Engineer: The target is a Rap1a immunity protein domain-containing protein: MKTLFKGIAVAALIALAPNAQAIEPEPILEGAQAYLDNTHDEFGQGFFMGSMISYIENTNNCVPDGMKYSDILPKIAKVVIYDSAILKLKNTSQIVVYSVHKAYPCTKS

The starting design is a 72-residue minibinder: SKEEIIEILNEISDYFAQGDLEKEYESTKKLLKEVEDEEVKKEIRKIIKEIEKGNQGLALYYTVELIILLSQ

Folding the sequences together gives this model.
């Protein structure tokens, strides 16, 4: 799974969006809020979900195996919206990394 | 110059996002040599340790945490 999905998804993302790595923070912030509020911003929710799932599936992290994304993503979204440290971060990549590892730390703080 | 350190850490995070893990590693090691503050050097050593283990997600997380710490 991880190898096959990683090879296809990562290569497609890199090849299709060579300059996407520095995406501004506003889309992921808006997406996280829309996700928590379950608003009709389907693009924003999809962007939030896709960014987080792509990171989780393609990196070493400590999200427990076997958890459903319906249980994982709300905790991450709450970090994005309520942790004031998010406001100091310059792009989507930094927000994704911080929020995943803050919500699911690899060590006891 | 906390602002200079933050700028370099942001650049390092950009190298990770670009998939340029060699530049990420080399830039982080260079930063360690240039920083004089021992508390900041300790945090940079944590980043380097995770890079060397291949734990790129955790390395980037510690990079971002250091940006946050210095931005206070």
């Amino acid at each position: 799974m991880k190898t096959l999905f990683k090879g296809i998804a990562v290569a497609a993302l890199i090849a299709l969006a060579p300059n996407a790595q520095a995406i501004e923070p506003e889309p992921i912030l808006e997406g996280a809020q829309a996700y928590l509020d379950n608003t009709h911003d389907e693009f924003g929710q999809g962007f939030f979900m896709g960014s987080m799932i792509s990171y989780i599936e393609n990196t070493n992290n400590c999200v427990p195996d076997g958890m459903k994304y319906s249980d994982i993503l709300p905790k991450i979204a709450k970090v994005v919206i309520y942790d004031s440290a998010i406001l100091k971060l310059k792009n989507t990549s930094q927000i994704v990394v911080y929020s995943v590892h803050k919500a699911y730390p690899c060590t006891k703080s | 110059s906390k602002e200079e350190i933050i700028e370099i850490l942001n650049e390092i995070s950009d190298y990770f996002a670009q998939g340029d893990l060699e530049k990420e590693y080399e830039s982080t090691k260079k930063l360690l040599k240039e920083v004089e503050d021992e508390e900041v050097k300790k945090e940079i050593r944590k980043i380097i340790k995770e890079i060397e283990k291949g734990n790129q997600g955790l390395a980037l997380y510690y990079t971002v945490e250091l940006i946050i710490l210095l931005s206070q």

Where do they meet?

Analyst: The structures and the changes in binding are all computed, not measured. On binder helix 4, L60 rests against target V97, Y61 against target Y98 and H101, V64 against target L89, Q94 and Y98, I68 against target A85, L89 and Y98, and S71 against target K88. On binder helix 1, N10 and S13 hydrogen-bond to target Q94. Target K90 touches binder N10 and forms a salt bridge with binder D14, while binder A17 meets target Q21.

Engineer: Each round mutates the baseline, the best binder so far. Does I68->Q improve predicted binding?

Analyst: No, it makes predicted binding worse. On helix 4, glutamine keeps target A85 but loses L89 and Y98. The binder shifts, gaining some contacts but losing the hydrogen bond from its N10 to target Q94. A polar amide probably suits this hydrophobic patch poorly. I68 stays.

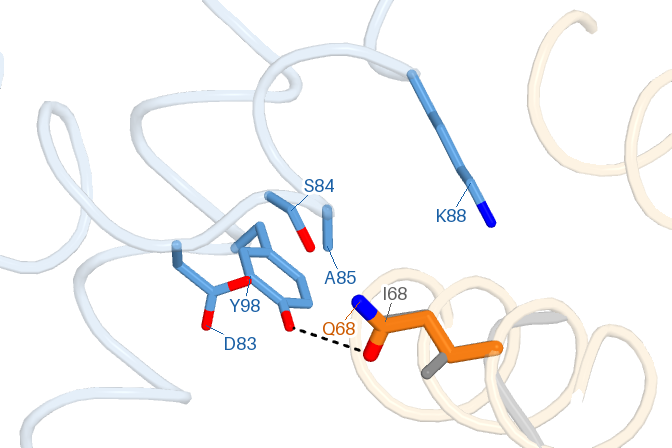
I68->Q near target A85 and Y98, with the old binder laid onto the new pose, the old side chain gray, the new one orange and target residues blue. Here and below, any dashes link polar atoms that lie close in one sampled model; the discussion ignores those that don't recur across predictions.

Engineer: Does L58->E sacrifice binding strength?

Analyst: No, predicted strength is preserved. This helix 4 leucine only grazes target H101, whereas glutamate hydrogen-bonds to it and also contacts target C106. The cost of taking a charge out of water may cancel that gain. The baseline is unchanged.

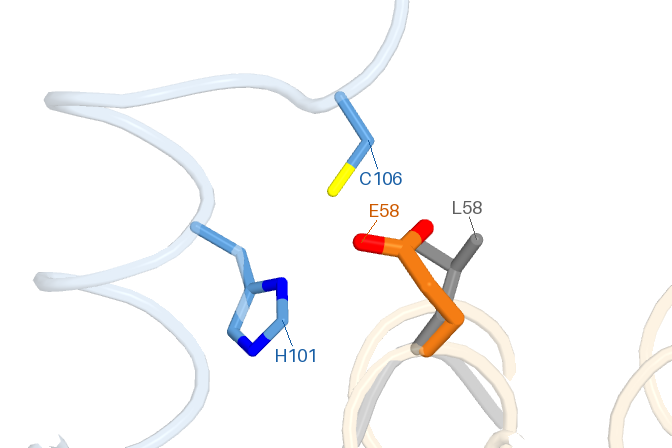
L58->E with target H101 and C106.

Engineer: Describe the change in predicted affinity from V64->N/Q72->V.

Analyst: Predicted affinity falls sharply. On helix 4, asparagine bonds to the backbone of target Q94 but gives up valine's contact with target Y98, and binder S13 loses its bond to Q94. At the binder's tail, V72 loses a faint contact with target K88. Polarity amid hydrophobic packing is a plausible cause, though neither mutation is isolated. Both are dropped.

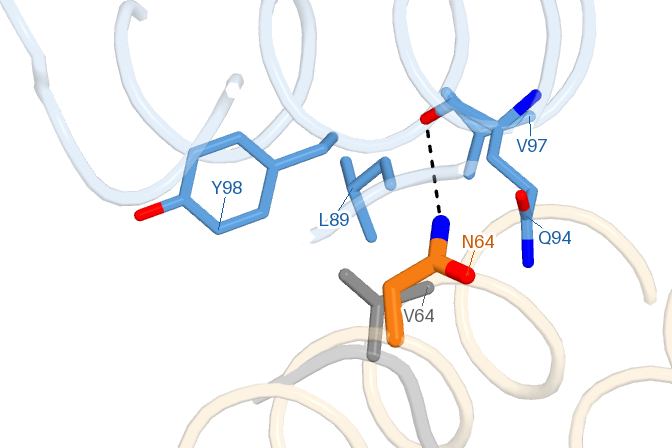
V64->N with target L89, Q94, V97 and Y98.

Engineer: Relative to the baseline, would Q18->D/Y61->L be expected to raise or lower binding?

Analyst: Lower it, the prediction says. On helix 4, leucine keeps target H101 but misses Y98, which the larger tyrosine ring reaches. On helix 1, aspartate loses glutamine's slight touch on target Q21. The missing ring may matter more, but the effects are mixed together. Neither is kept.

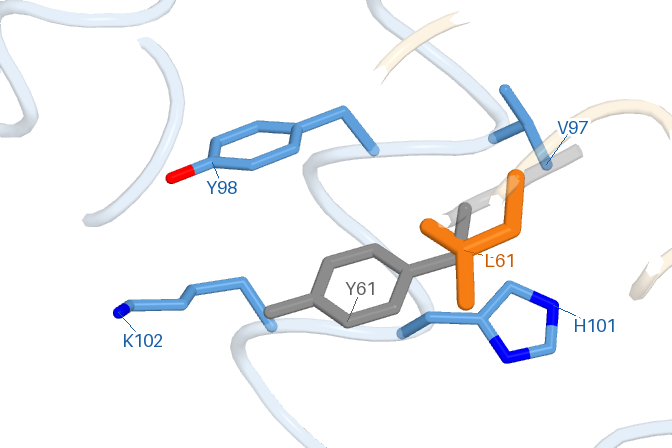
Y61->L with target Y98 and H101.

Engineer: Does N10->L/D14->L improve binding?

Analyst: No, predicted binding is far worse, and the binder cannot be placed reliably. Leucines on helix 1 can make neither the hydrogen bond to target Q94 nor the salt bridge to target K90, which suggests that at least one polar link matters. The baseline stands.

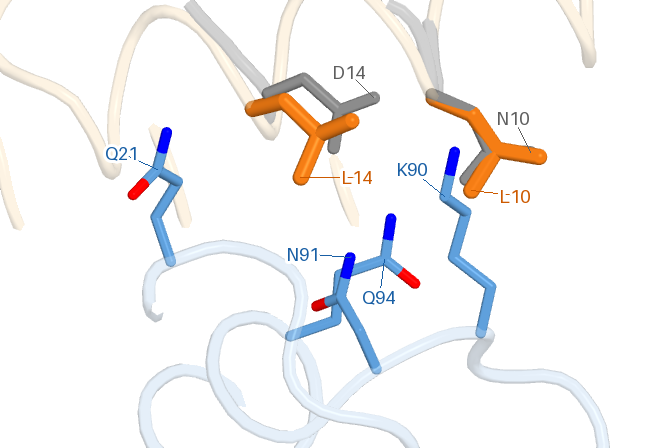
N10->L/D14->L laid onto the earlier design's pose, near target K90 and Q94.

Engineer: Does A17->L sacrifice binding strength?

Analyst: Yes, predicted strength is sacrificed. On helix 1, leucine retains alanine's contact with target Q21 and adds S93, so the contacts don't explain the loss. Alanine stays.

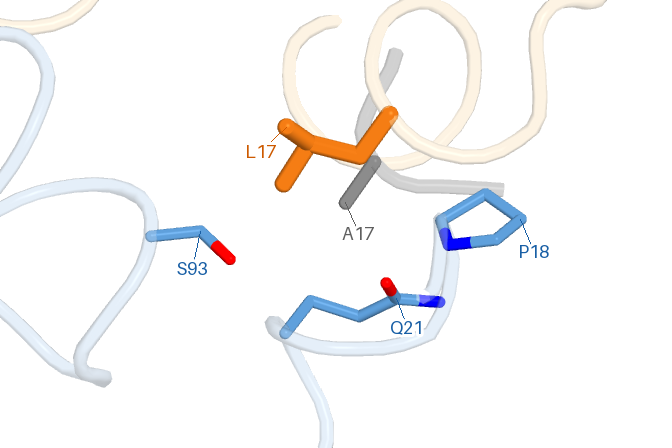
A17->L with target P18, Q21 and S93.

Engineer: How does predicted affinity change with Q18->N/G57->Q?

Analyst: Predicted affinity falls. Glycine on helix 4 lies just within reach of target Y55, V97 and H101. Glutamine presses against target Y55 and T59, and the binder moves, perhaps to accommodate it. Position 18 on helix 1 trades a faint contact with target Q21 for one with P18. Either mutation could contribute, and both are dropped.

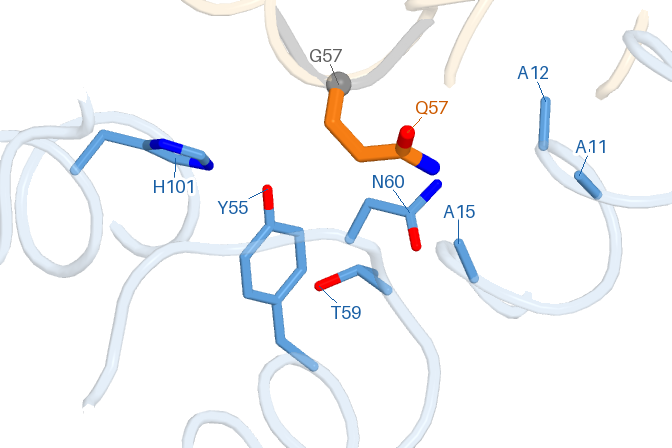
G57->Q near target Y55 and T59, with the old binder laid onto the new pose.

Engineer: Would E4->A/G19->K be expected to raise or lower binding?

Analyst: Raise it, most likely. Neither position, 4 on helix 1 or 19 in the following loop, holds a stable target contact before or after. Elsewhere, binder L58 gains contact with target C106, and binder Y61 with target V97. The predicted benefit seems indirect, and its source is unclear. This pair enters the baseline.

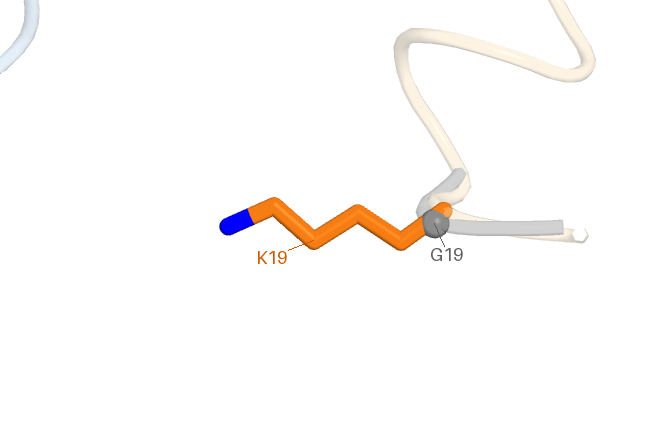
G19->K, with no target residue close enough to draw.

Engineer: Does L58->Y/I67->V improve binding?

Analyst: No, predicted binding is far worse. Both sit on helix 4. Tyrosine keeps leucine's contacts with target H101 and C106 and adds a hydrogen bond to the C106 backbone, while binder N55 gains one to target N60. Position 67 brushes target K88 instead of Q94. These contacts don't account for the drop, and neither mutation is kept.

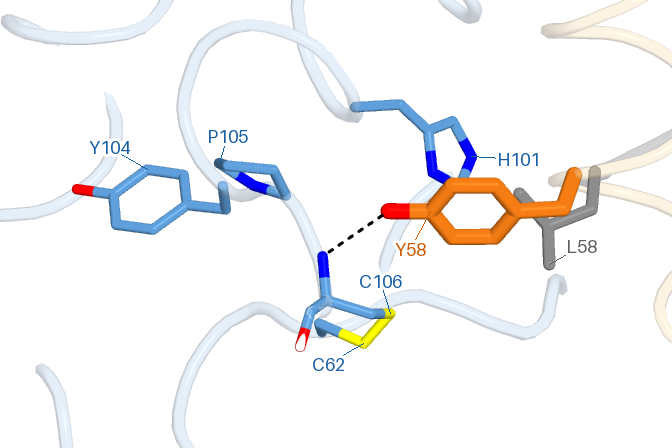
L58->Y with target H101 and C106.

Engineer: On this baseline, does A17->L sacrifice strength?

Analyst: Yes, predicted strength drops again. Alanine on helix 1 skims target Q21 and S93. Leucine meets target A22 instead, and binder L58 loses target C106. Taken together, the two leucine results suggest that bulk fits poorly here. A17 remains.

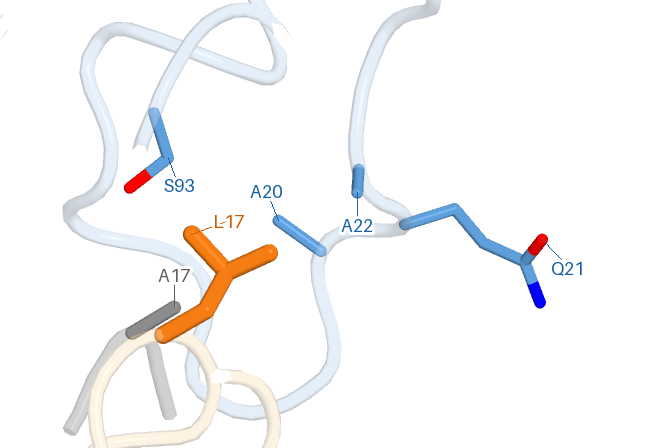
A17->L with target Q21, A22 and S93.

Engineer: Describe the effect of K30->E/I51->Q on predicted affinity.

Analyst: Predicted affinity holds steady. These positions, on helices 2 and 3, make no lasting contact with the target in either form, which probably explains the tolerance. The baseline is unchanged.

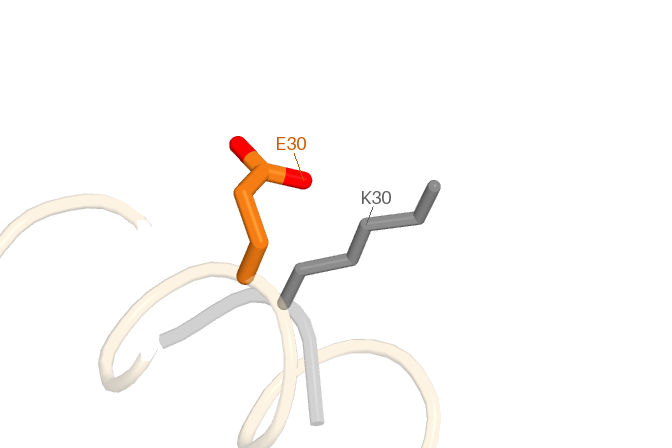
K30->E, with no target residue near enough to draw.

Engineer: Would Q18->A/E36->K be expected to raise or lower binding?

Analyst: Neither; predicted binding is about the same. On helix 1, alanine grazes target N19 where glutamine has no stable partner, and loop position 36 stays out of contact. Binder N55 gains a bond to target N60 while binder L58 loses target C106, possibly an even trade. Neither mutation carries forward.

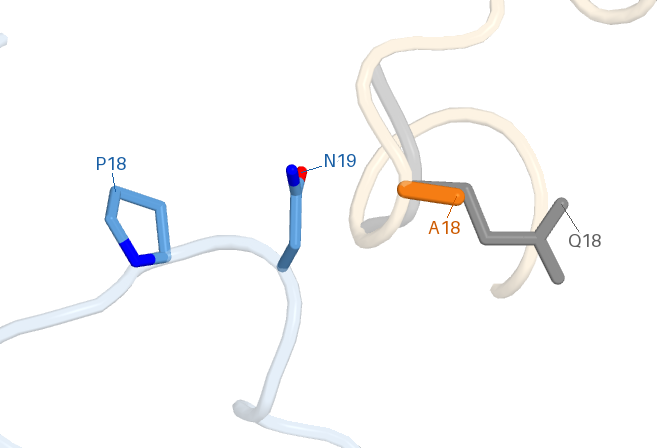
Q18->A with target P18 and N19.

Engineer: Does Y61->Q improve binding?

Analyst: No, predicted binding is far worse, with no dependable bound arrangement. Tyrosine on helix 4 lies against target V97, Y98 and H101. Flexible, polar glutamine probably cannot replace that broad ring surface. Y61 stays.

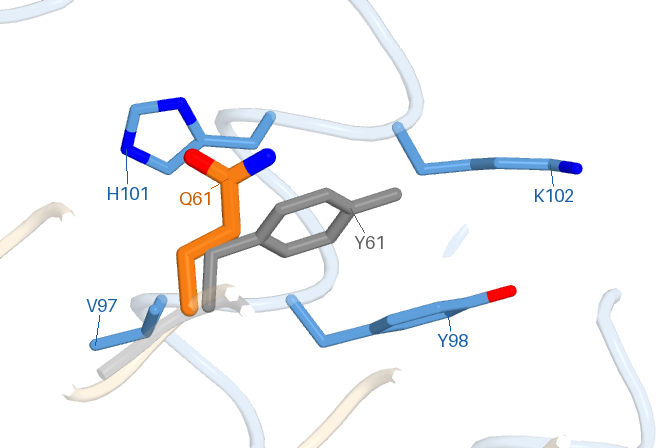
Y61->Q with target V97, Y98, H101 and K102.

Engineer: Does G57->Q/V64->N sacrifice binding strength?

Analyst: Yes, a great deal of predicted strength, and the binder's placement becomes uncertain. On helix 4, one amide replaces the glycine close to target Y55, V97 and H101, and another the valine nestled against target L89, Q94 and Y98. Each also appears in an earlier losing pair, so both are suspect, though neither is tested alone. The baseline stands.

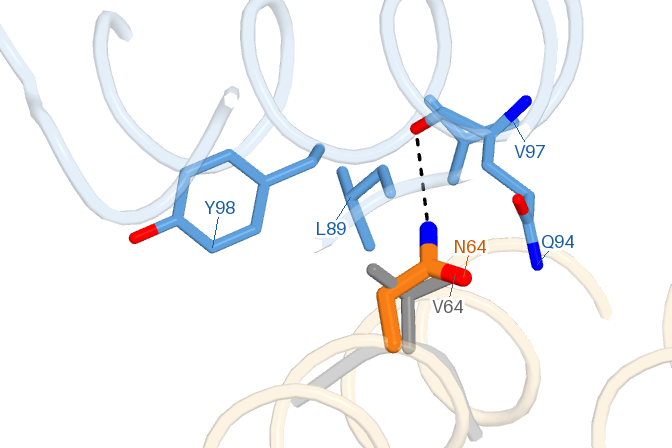
V64->N with target L89, Q94, V97 and Y98.

Engineer: What happens to predicted affinity with Y61->F?

Analyst: Predicted affinity rises. Phenylalanine on helix 4 keeps target V97, Y98 and H101 and also reaches K102. Only the hydroxyl is removed, so the ring may settle better without a polar group to satisfy. A preference for a nonpolar ring also fits the glutamine result and the pair containing leucine. F61 joins the baseline.

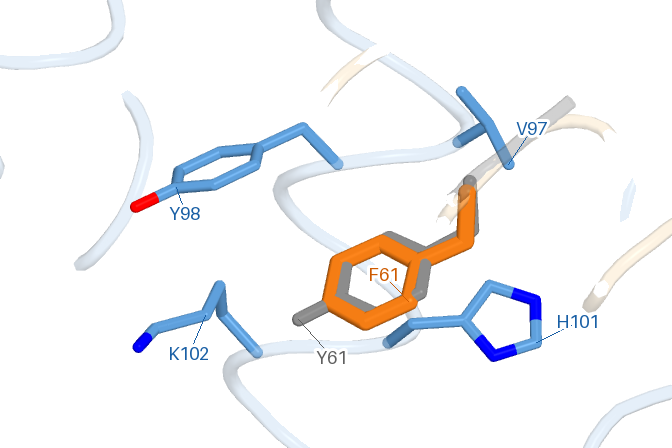
Y61->F with target V97, Y98, H101 and K102.

Engineer: Would D14->N/I67->V be expected to raise or lower binding?

Analyst: It is expected to lower it. On helix 1, the salt bridge to target K90 gives way to a hydrogen bond with target N91, and binder A17 settles against target Q21. On helix 4, position 67 again brushes target K88 instead of Q94. The lost charge may matter, but V67 now appears in two losing pairs. Both mutations are dropped.

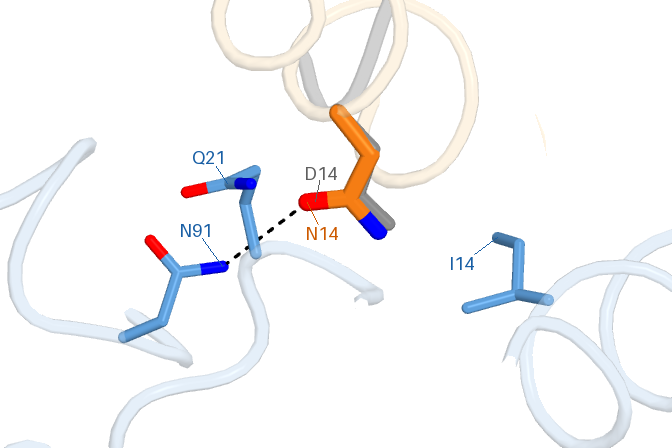
D14->N near target Q21 and N91, with the old binder laid onto the new pose.

Engineer: Does L58->I/I67->N improve binding?

Analyst: No, predicted binding is far worse. On helix 4, position 58 moves from target C106 to H101, and position 67 loses its light touch on target Q94. The binder shifts: its N10 and S13 lose their bonds to target Q94, and N10 leaves target K90. New contacts from binder N55, L60 and E65 to target N60, Q94 and Y98, respectively, apparently don't compensate. Neither mutation is kept.

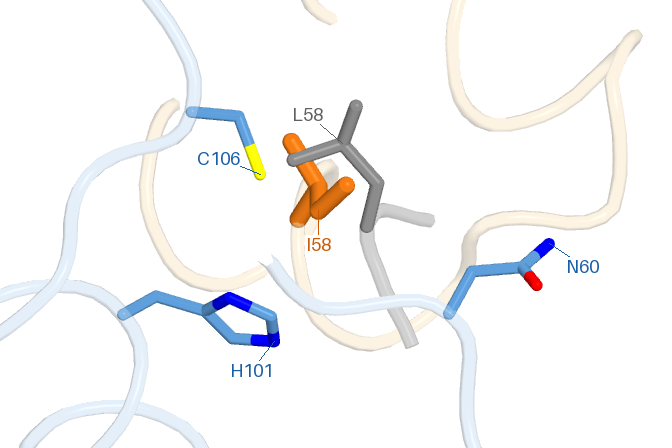
L58->I with target N60, H101 and C106.

Engineer: Does S13->G/A17->E sacrifice binding strength?

Analyst: Yes, predicted strength falls steeply. On helix 1, glycine loses serine's bond to target Q94. Glutamate hydrogen-bonds to target N91 and S93, and through its backbone to target N19, where alanine only skims Q21 and S93. The lost bond, a helix loosened by glycine or bulk at position 17 could each contribute. The baseline stands.

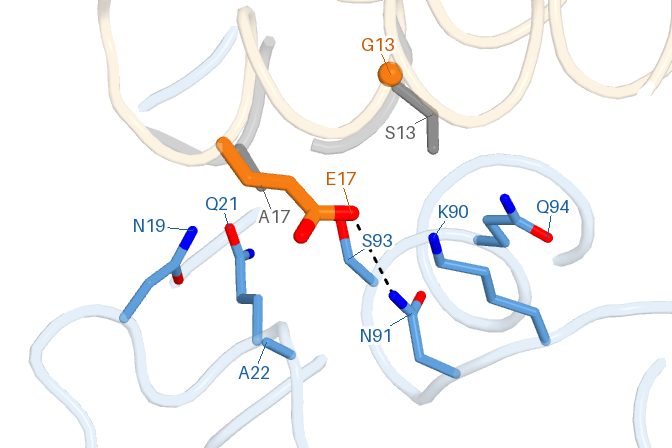
S13->G/A17->E with target N19, N91, S93 and Q94.

Engineer: Describe the change in predicted affinity from Y15->W/L60->H.

Analyst: Predicted affinity rises. Histidine on helix 4 rests against target V97 as leucine does, and position 15 on helix 1 has no stable target contact with either ring. However, binder K19 now hydrogen-bonds to target T59 and the backbone of target N58. The pair may help position that loop, though neither mutation can take the credit alone. Both enter the baseline.

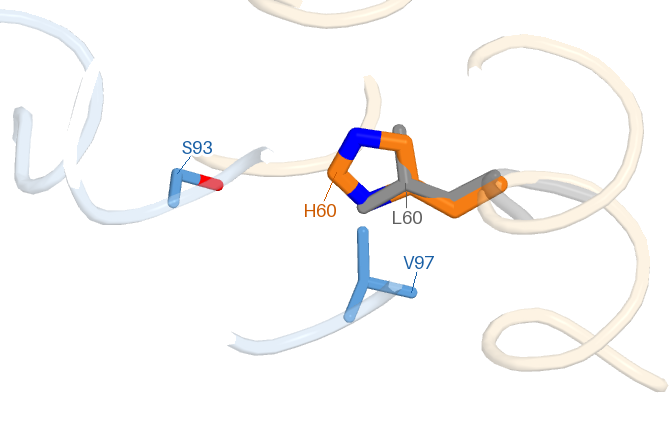
L60->H with target S93 and V97.

Engineer: Which design is best overall?

Analyst: The one carrying E4->A/Y15->W/G19->K/L60->H/Y61->F. It has a confidently modelled interface and is predicted to bind far better than the start: SKEAIIEILNEISDWFAQKDLEKEYESTKKLLKEVEDEEVKKEIRKIIKEIEKGNQGLAHFYTVELIILLSQ

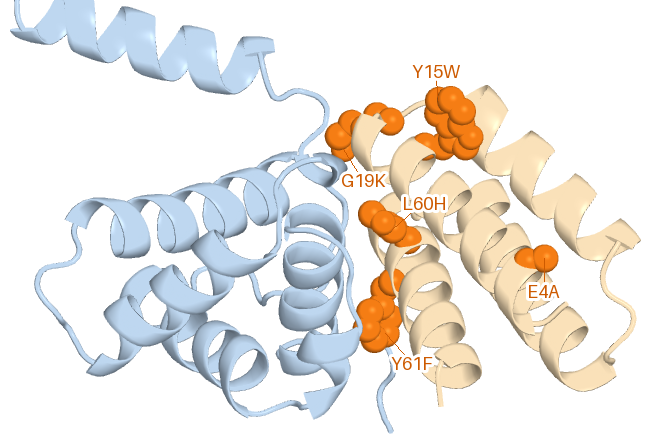
The whole final complex, with the target pale blue, the binder pale orange and side chains that differ from the start as orange spheres.

Engineer: What does this target want from a binder?

Analyst: The predictions favor a largely hydrophobic face on binder helix 4. Position 61 suits an aromatic ring against target Y98 and H101, with phenylalanine the best of those tried. Branched nonpolar residues at binder 64 and 68 cover target L89 and Y98, though only 68 is tested alone. Alongside them, binder L58 meets target C106 and binder H60 meets target V97.

They also favor polar links beside that face: binder N10 and S13 bonding to target Q94, and binder K19 reaching target N58 and T59. Binder D14 is worth retaining, with some doubt, since it changes only in pairs and its salt bridge is not among the final contacts.

They disfavor glutamine at binder 61 or 68 and leucine at 17. Paired mutations also caution against enlarging binder G57, making V64 polar or replacing I67. Extra hydrogen bonds alone are a poor guide, since several variants gain them and fare worse. The favored designs preserve both the hydrophobic face and the bonds to target Q94.